The starting design is an 88-residue helical minibinder that lays its second and third helices against FliS, a flagellar secretion chaperone from Gammaproteobacteria. All structures and binding effects described here are computed rather than measured.

Target sequence: MSKKDPKTMYRASALDSYSKVDVETKTAVQNPHHLISLLFEKGCVLLRQSTEQLKRDDSDGFYKSTSHAMQIVVGLRGILDIENGGDLAAQLYETYTAIGLSLSKARNEKDLVAIEKLYTALNELRDGWEAIK

Starting binder sequence: NEEIIRELREHLAELAAALEAFKASGRPDTRRKLLAALRKGLEVNLGVDRKPVDDPEIRRLSERFDDLLMEFLREVGRKRQERLEESQ

Predicted starting complex, target first:
Amino acid sequence: MSKKDPKTMYRASALDSYSKVDVETKTAVQNPHHLISLLFEKGCVLLRQSTEQLKRDDSDGFYKSTSHAMQIVVGLRGILDIENGGDLAAQLYETYTAIGLSLSKARNEKDLVAIEKLYTALNELRDGWEAIK
Amino acid sequence: NEEIIRELREHLAELAAALEAFKASGRPDTRRKLLAALRKGLEVNLGVDRKPVDDPEIRRLSERFDDLLMEFLREVGRKRQERLEESQ
Repeated sequence: MSKKDPKTMYRASALDSYSKVDVETKTAVQNPHHLISLLFEKGCVLLRQSTEQLKRDDSDGFYKSTSHAMQIVVGLRGILDIENGGDLAAQLYETYTAIGLSLSKARNEKDLVAIEKLYTALNELRDGWEAIK
Repeated sequence: NEEIIRELREHLAELAAALEAFKASGRPDTRRKLLAALRKGLEVNLGVDRKPVDDPEIRRLSERFDDLLMEFLREVGRKRQERLEESQ
């Protein structure tokens, strides 16, 4: 009973977590939704690249791609409006922190299974973000 | 390929200039220009990622874009920390 459909609530609240992006930016060129969508996509691309690099014994490429994906996740966390985004922004902050830590561990251990799980997690966040419009 | 190279060069130059302006001041107008340049560059870069072209110059320019993107993300963190310290 206390566990309502949290994914539906998270999707609506996720837009509010980023909705305070500068009105001038929105008016002049683009809404902030599109930039955040692109950052999610870049993160997913980097994780996919890293798995291919690891499978081909390209350790330098693997470390670079996973490190760049970590920086994308930290950047998404840094854009959050913690002060005005409410409980969901705080929850997303912790989610991005956990993803970043798990990615650091998976990179250091060359854990392909963990990278695939993190790709899925990031892609699920991307799908939820895209559903908001 | 020559049109792709021209686009990448233009967006890289714009992004690099916007990043330097943002690093120097952090004012809202420099931040807005940086975010706009980043969006434009990401659209082109992801287009190349989806349909890779085997061209050494395109690869070099795409790698340069990734480096600038990472510097932007690091600089956002630095500016946030500096503002927190200045508010005290």

The binder's Leu38, Leu42, Leu46, Leu69, Met70 and Leu73 cover a largely nonpolar target surface that includes Leu35, Leu38, Leu39 and Ile72. Around it, the binder's Asp49 and Asp66 form salt bridges with target Lys42, and its Arg50 with target Glu41. Binder Arg39 and Glu43 meet target His34. Each design is compared with the baseline, the best design so far, which is initially this one.

## Design 1: position 39

Should the binder carry glutamate in place of Arg39, its predicted affinity rises. Both side chains rest against target His34, so the contacts alone do not explain the gain. A negative charge plausibly suits the histidine, which can donate hydrogen bonds and take up a proton. Glu39 enters the baseline.

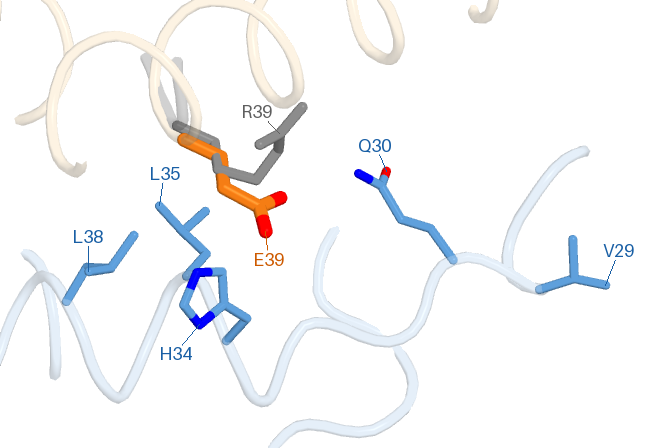
Glutamate in place of Arg39 near target His34, Leu35 and Leu38, with the old side chain gray, the new one orange and target residues blue. Throughout, dashed lines are the polar contacts of just the one model drawn; the description keeps to bonds found in a majority of the models.

## Design 2: positions 31, 49 and 62

Taken together, leucine in place of Arg31, tyrosine in place of Asp49 and threonine in place of Ser62 appear to favor predicted binding. Tyr49 gives up the salt bridge to target Lys42 but stays against Val45, a natural partner for an aromatic ring. Positions 31 and 62 make no lasting contact. The pose shifts, and binder Arg80 pairs with target Asp81. No edit can be credited individually, and all three are carried forward.

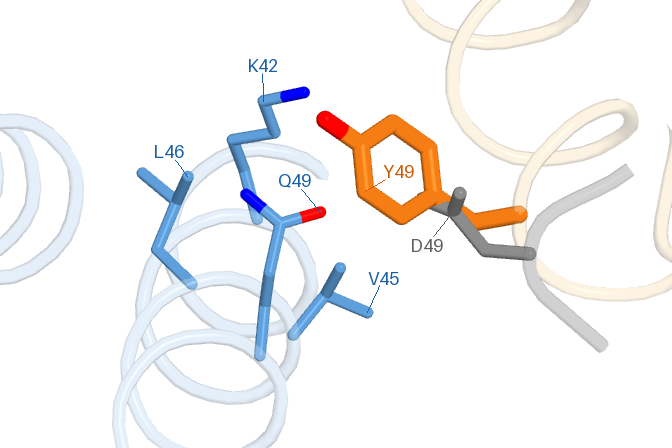
Tyrosine in place of Asp49, with target Lys42, Val45, Leu46 and Gln49.

## Design 3: position 42

Tryptophan in place of Leu42 may render the binder far less potent at binding the target, by prediction. The leucine sits among target Leu38, Leu39 and Lys42, whereas the variant cannot be placed reliably. The indole ring is probably too large for this central site, and the baseline keeps leucine.

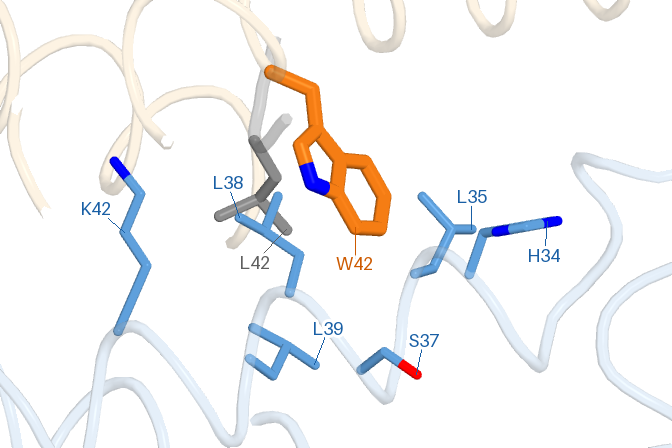
Tryptophan in place of Leu42, with target Leu35, Leu38, Leu39 and Lys42.

## Design 4: position 32

Introducing glutamate in place of Arg32 is expected to leave binding essentially intact. The arginine only grazes target Gln30 and the glutamate finds no regular partner, so reversing this peripheral charge seems to matter little. The baseline stands.

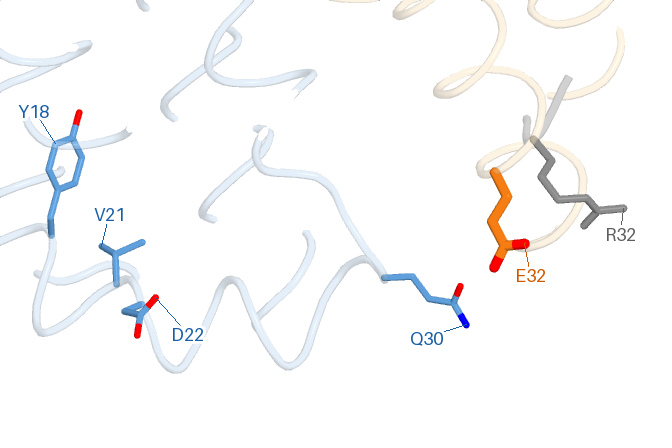
Glutamate in place of Arg32, with target Val21, Asp22 and Gln30.

## Design 5: positions 39, 49 and 80

Should the binder carry serine in place of Glu39, phenylalanine in place of Tyr49 and lysine in place of Arg80, its predicted affinity falls sharply. The short serine leaves target His34, while phenylalanine still covers Val45. Lys80 trades the salt bridge with target Asp81 for backbone hydrogen bonds to Gly78 and Leu80. Either lost contact could contribute, and the edits are dropped.

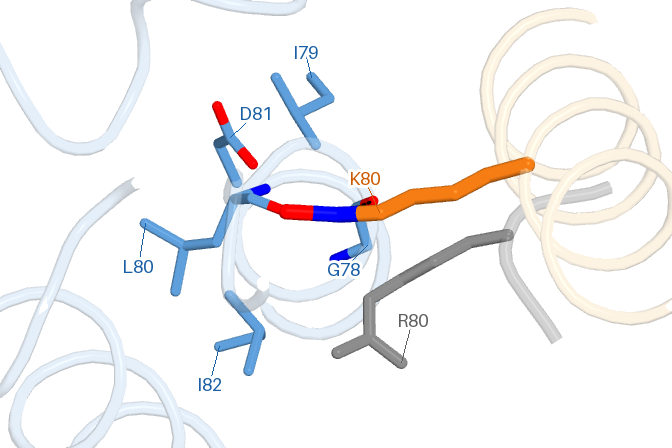
Lysine in place of Arg80, with the target segment from Gly78 to Ile82.

## Design 6: positions 28, 32, 39 and 69

In combination, glutamate in place of Pro28, histidine in place of Arg32, asparagine in place of Glu39 and tryptophan in place of Leu69 appear to strongly disfavor modelled binding. No dependable pose emerges. Crowding where binder Leu69 met target Leu39 is one possible cause, and losing the acid beside His34 is another. None is retained.

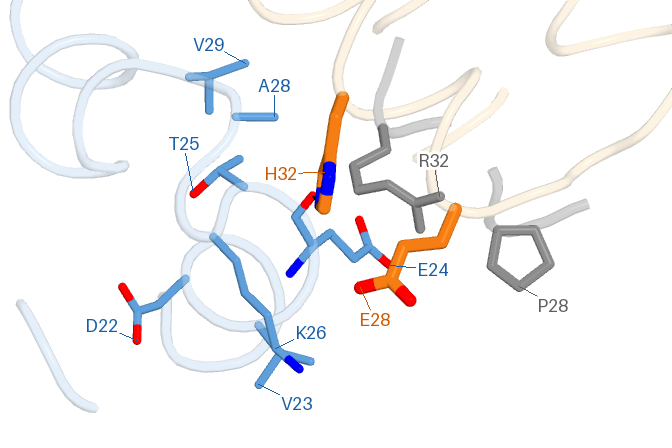
Histidine in place of Arg32 and glutamate in place of Pro28, with target Asp22, Glu24, Thr25 and Val29.

## Design 7: positions 31, 38, 50 and 74

Phenylalanine in place of Leu31, histidine in place of Leu38, lysine in place of Arg50 and histidine in place of Arg74 may render the binder much less potent in the model. Phe31 reaches target Asp22 and Thr25, and Lys50 preserves the salt bridge to Glu41. However, His38 loses the nonpolar contact with target Leu35, and His74 the hydrogen bond to Gln71. These losses may outweigh the new contacts, and the baseline is unchanged.

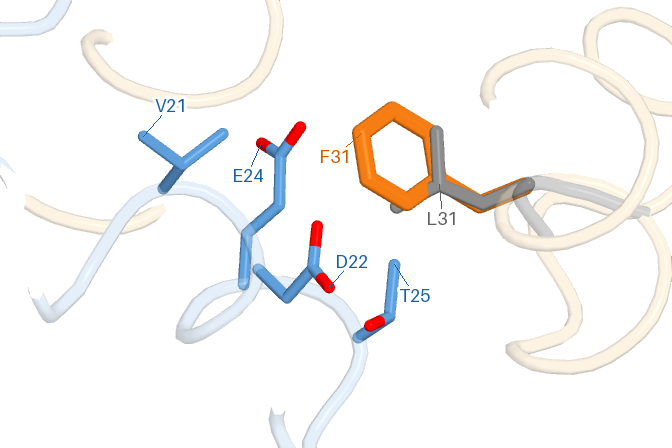
Phenylalanine in place of Leu31 near target Asp22 and Thr25, with the old binder laid onto the new pose.

## Design 8: positions 12, 16, 32 and 64

Introducing valine in place of Leu12, arginine in place of Ala16, glutamate in place of Arg32 and glutamate in place of Arg64 is predicted to raise binding. Only Glu32 reaches the target, brushing Thr27 and Val29, and that edit was neutral alone. Elsewhere, binder Pro28 gains target Thr25, Leu69 moves from target Leu39 to Ile72, and Arg80 exchanges Asp81 for the backbone of target Leu80. The effect may be indirect, as the edited residues' contacts do not explain it. All four edits join the baseline.

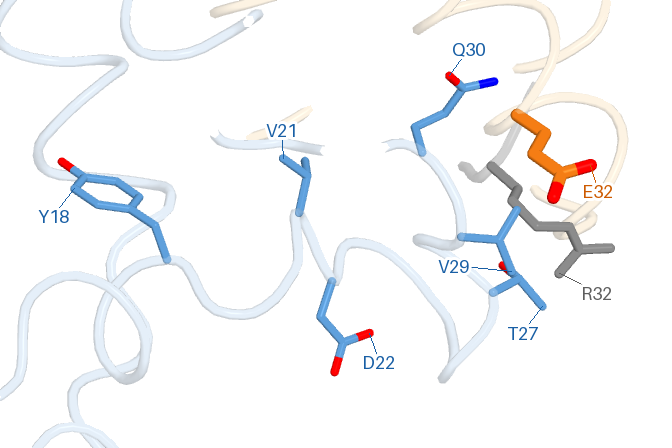
Glutamate in place of Arg32, with target Thr27, Val29 and Gln30.

## Design 9: positions 32, 39, 49 and 80

Should the binder carry arginine in place of Glu32, alanine in place of Glu39, histidine in place of Tyr49 and lysine in place of Arg80, its computed affinity falls. His49 keeps target Val45 and adds a hydrogen bond to Lys42. Against this, Ala39 leaves target His34, Arg32 has no stable partner, and Lys80 holds only the backbone of Gly78. The added bond apparently cannot compensate, and the design is set aside.

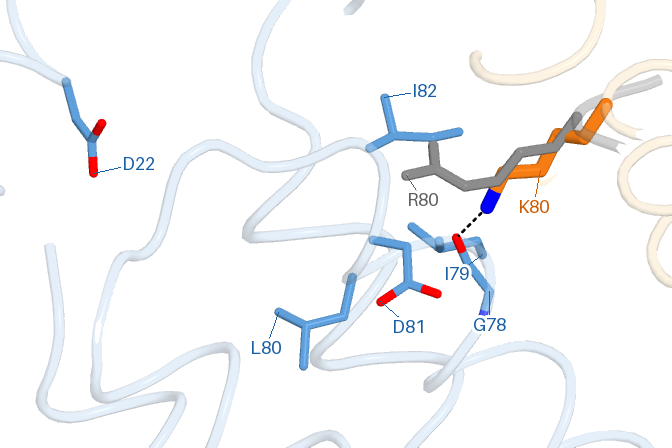
Lysine in place of Arg80, with target Gly78, Leu80 and Asp81.

## Design 10: positions 39, 50 and 70

Taken together, arginine in place of Glu39, serine in place of Arg50 and leucine in place of Met70 appear to weaken predicted binding greatly. Arg39 returns a positive charge beside target His34, Ser50 loses the salt bridge to Glu41, and the shorter Leu70 keeps His68 and Gln71 but misses Ile72. Each could be costly, and none is adopted.

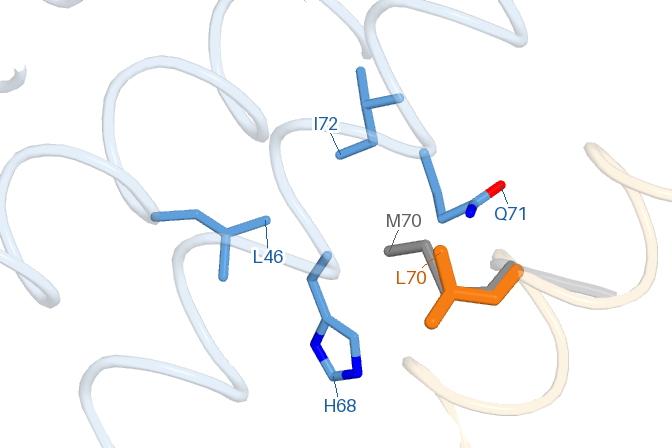
Leucine in place of Met70, with target His68, Gln71 and Ile72.

## Design 11: positions 43, 46 and 74

Glutamine in place of Glu43, glutamine in place of Leu46 and leucine in place of Arg74 may render the binder far less potent, as computed. Its placement becomes uncertain. The edits alter the hydrogen-bonding partners of target His34 and Gln71 and put a polar amide between target Leu38 and Val45, where leucine probably fits better. The baseline remains.

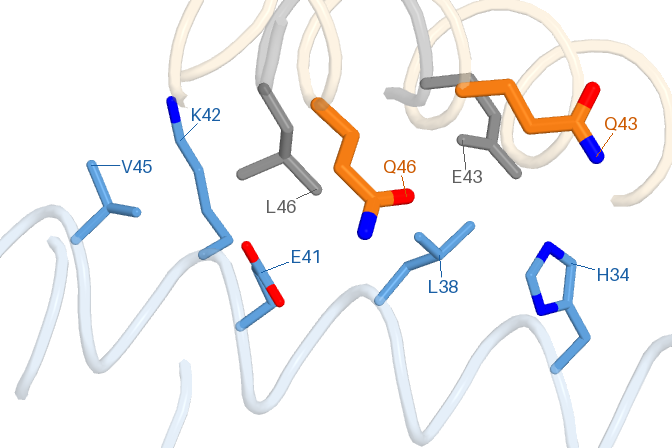
Glutamine in place of both Leu46 and Glu43, with target His34, Leu38, Glu41, Lys42 and Val45.

## Design 12: position 80

Introducing lysine in place of Arg80 is predicted to leave binding about the same. Both residues donate hydrogen bonds to the backbone of target Gly78 and Leu80, so either seems adequate. This points to the other edits in design 9, and less directly in design 5, which had an earlier baseline. Arg80 stays.

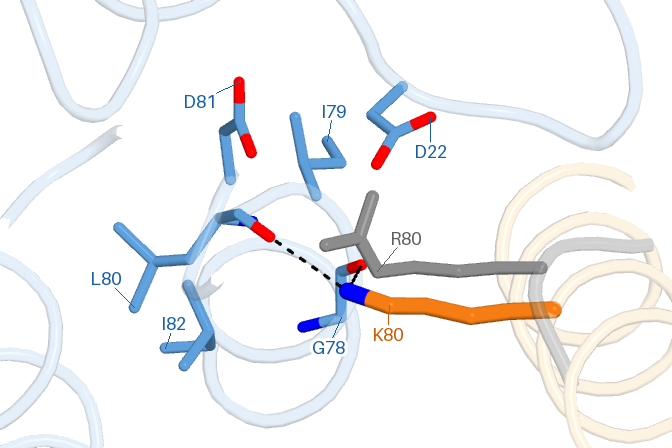
Lysine in place of Arg80, with target Gly78, Ile79 and Leu80.

## Design 13: position 39

Should the binder carry arginine in place of Glu39, its predicted affinity drops steeply. Arginine touches target Leu38 as well as His34, while binder Pro28 and Leu69 lose target Thr25 and Ile72, respectively. Read with design 1, this suggests that charge matters more here than extent of contact. The edit could by itself account for design 10, and Glu39 is kept.

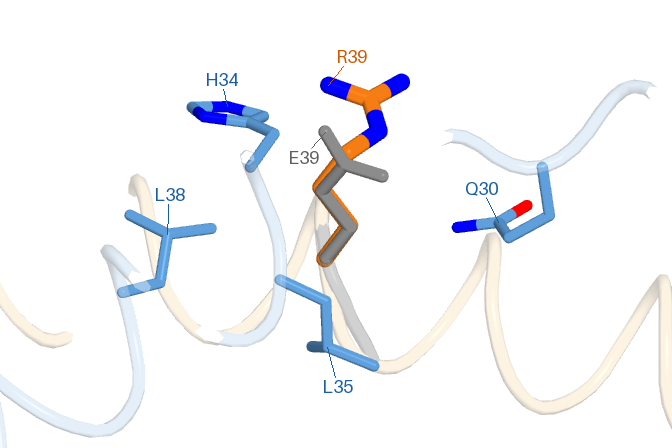
Arginine in place of Glu39, with target His34, Leu35 and Leu38.

## Design 14: positions 28, 36 and 39

As a group, valine in place of Pro28, proline in place of Ala36 and lysine in place of Glu39 appear to strongly disfavor computed binding. Val28 keeps target Thr25, but Lys39 sits against His34 and Leu38 as arginine did, and binder Glu43 loses its hydrogen bond to His34. Pro36 makes no contact but may distort the second helix. The edits are discarded.

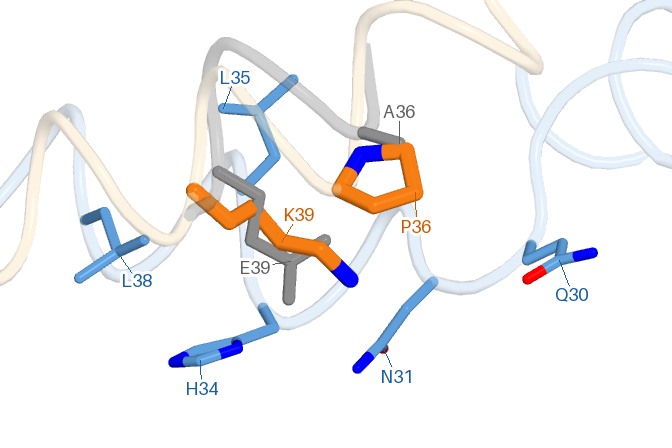
Lysine in place of Glu39 and proline in place of Ala36, with target Asn31, His34 and Leu38.

## Design 15: positions 31, 39 and 46

Tyrosine in place of Leu31, leucine in place of Glu39 and aspartate in place of Leu46 may render the binder much less potent, according to the prediction. The binder finds no reliable position. Leu31 only skimmed target Val21, so likelier causes are the missing acid beside target His34 and a charge buried near Leu38 and Glu41. The baseline is retained.

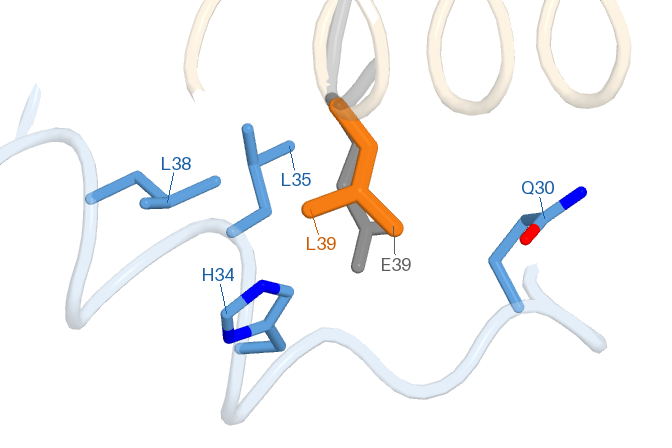
Leucine in place of Glu39 near target His34 and Leu38, with the variant laid onto the earlier design's pose.

## Design 16: position 70

Introducing phenylalanine in place of Met70 is expected to lower binding. The ring meets the same target residues, His68, Gln71 and Ile72. Binder Glu63 gains a salt bridge to target Lys64, but Pro28, Leu69 and Arg80 lose contacts. Flexible methionine may fit where a rigid ring displaces the binder, and Met70 stays.

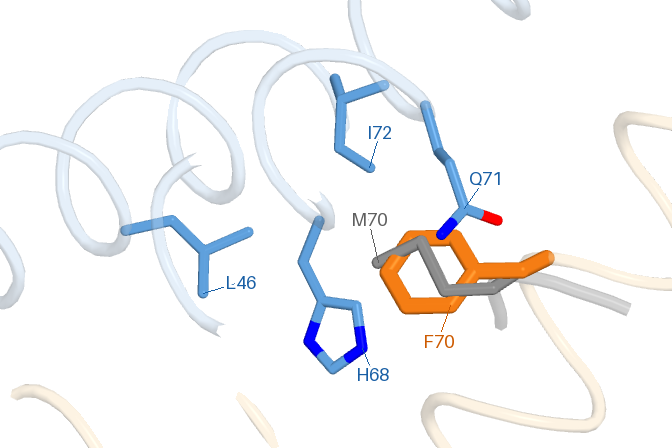
Phenylalanine in place of Met70, with target His68, Gln71 and Ile72.

## Design 17: positions 38, 39 and 46

Should the binder carry isoleucine in place of Leu38, aspartate in place of Glu39 and isoleucine in place of Leu46, its predicted affinity holds roughly steady. Asp39 hydrogen-bonds to target His34, Ile38 loosens its hold on Leu35, and Ile46 keeps its neighbors except Val45. Preserving charge and nonpolar character seems sufficient, although gains and losses could cancel. The baseline is unchanged.

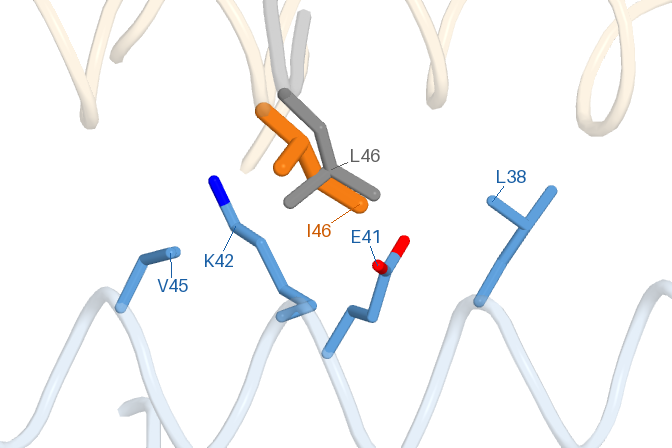
Isoleucine in place of Leu46, with target Leu38, Glu41, Lys42 and Val45.

## The resulting interface

Design 8 is the best overall, with a confidently modelled interface and much stronger predicted binding than the starting design. It carries Val12, Arg16, Leu31, Glu32, Glu39, Tyr49, Thr62 and Glu64.

Final binder sequence: NEEIIRELREHVAELRAALEAFKASGRPDTLEKLLAALEKGLEVNLGVYRKPVDDPEIRRLTEEFDDLLMEFLREVGRKRQERLEESQ

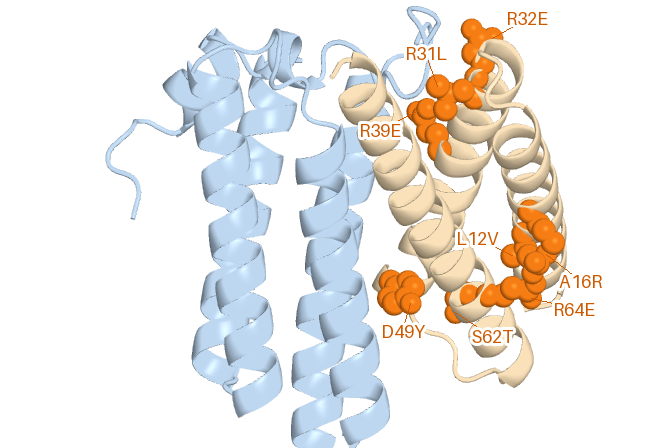
The final complex, with the target pale blue, the binder pale orange and side chains that differ from the start as orange spheres.

The predictions favor medium-sized nonpolar side chains at binder positions 38, 42, 46, 69 and 73, covering target Leu35, Leu38, Val45 and Ile72, with methionine at 70. The clearest preference is for an acid at 39, beside target His34. Around this core, the favored design pairs Glu43 with target His34, Asn45 and Asp66 with Lys42, Arg50 with Glu41, Arg74 with Gln71 and Tyr49 with Val45, although none of these is tested alone. Arginine and lysine both serve at 80, against the target backbone.

Single edits argue against arginine at 39, tryptophan at 42 and phenylalanine at 70. With less certainty, the combined edits argue against other nonacidic residues at 39, polar residues at 38 or 46, tryptophan at 69, proline within the second helix, and removal of the polar partners of target Glu41 and Gln71.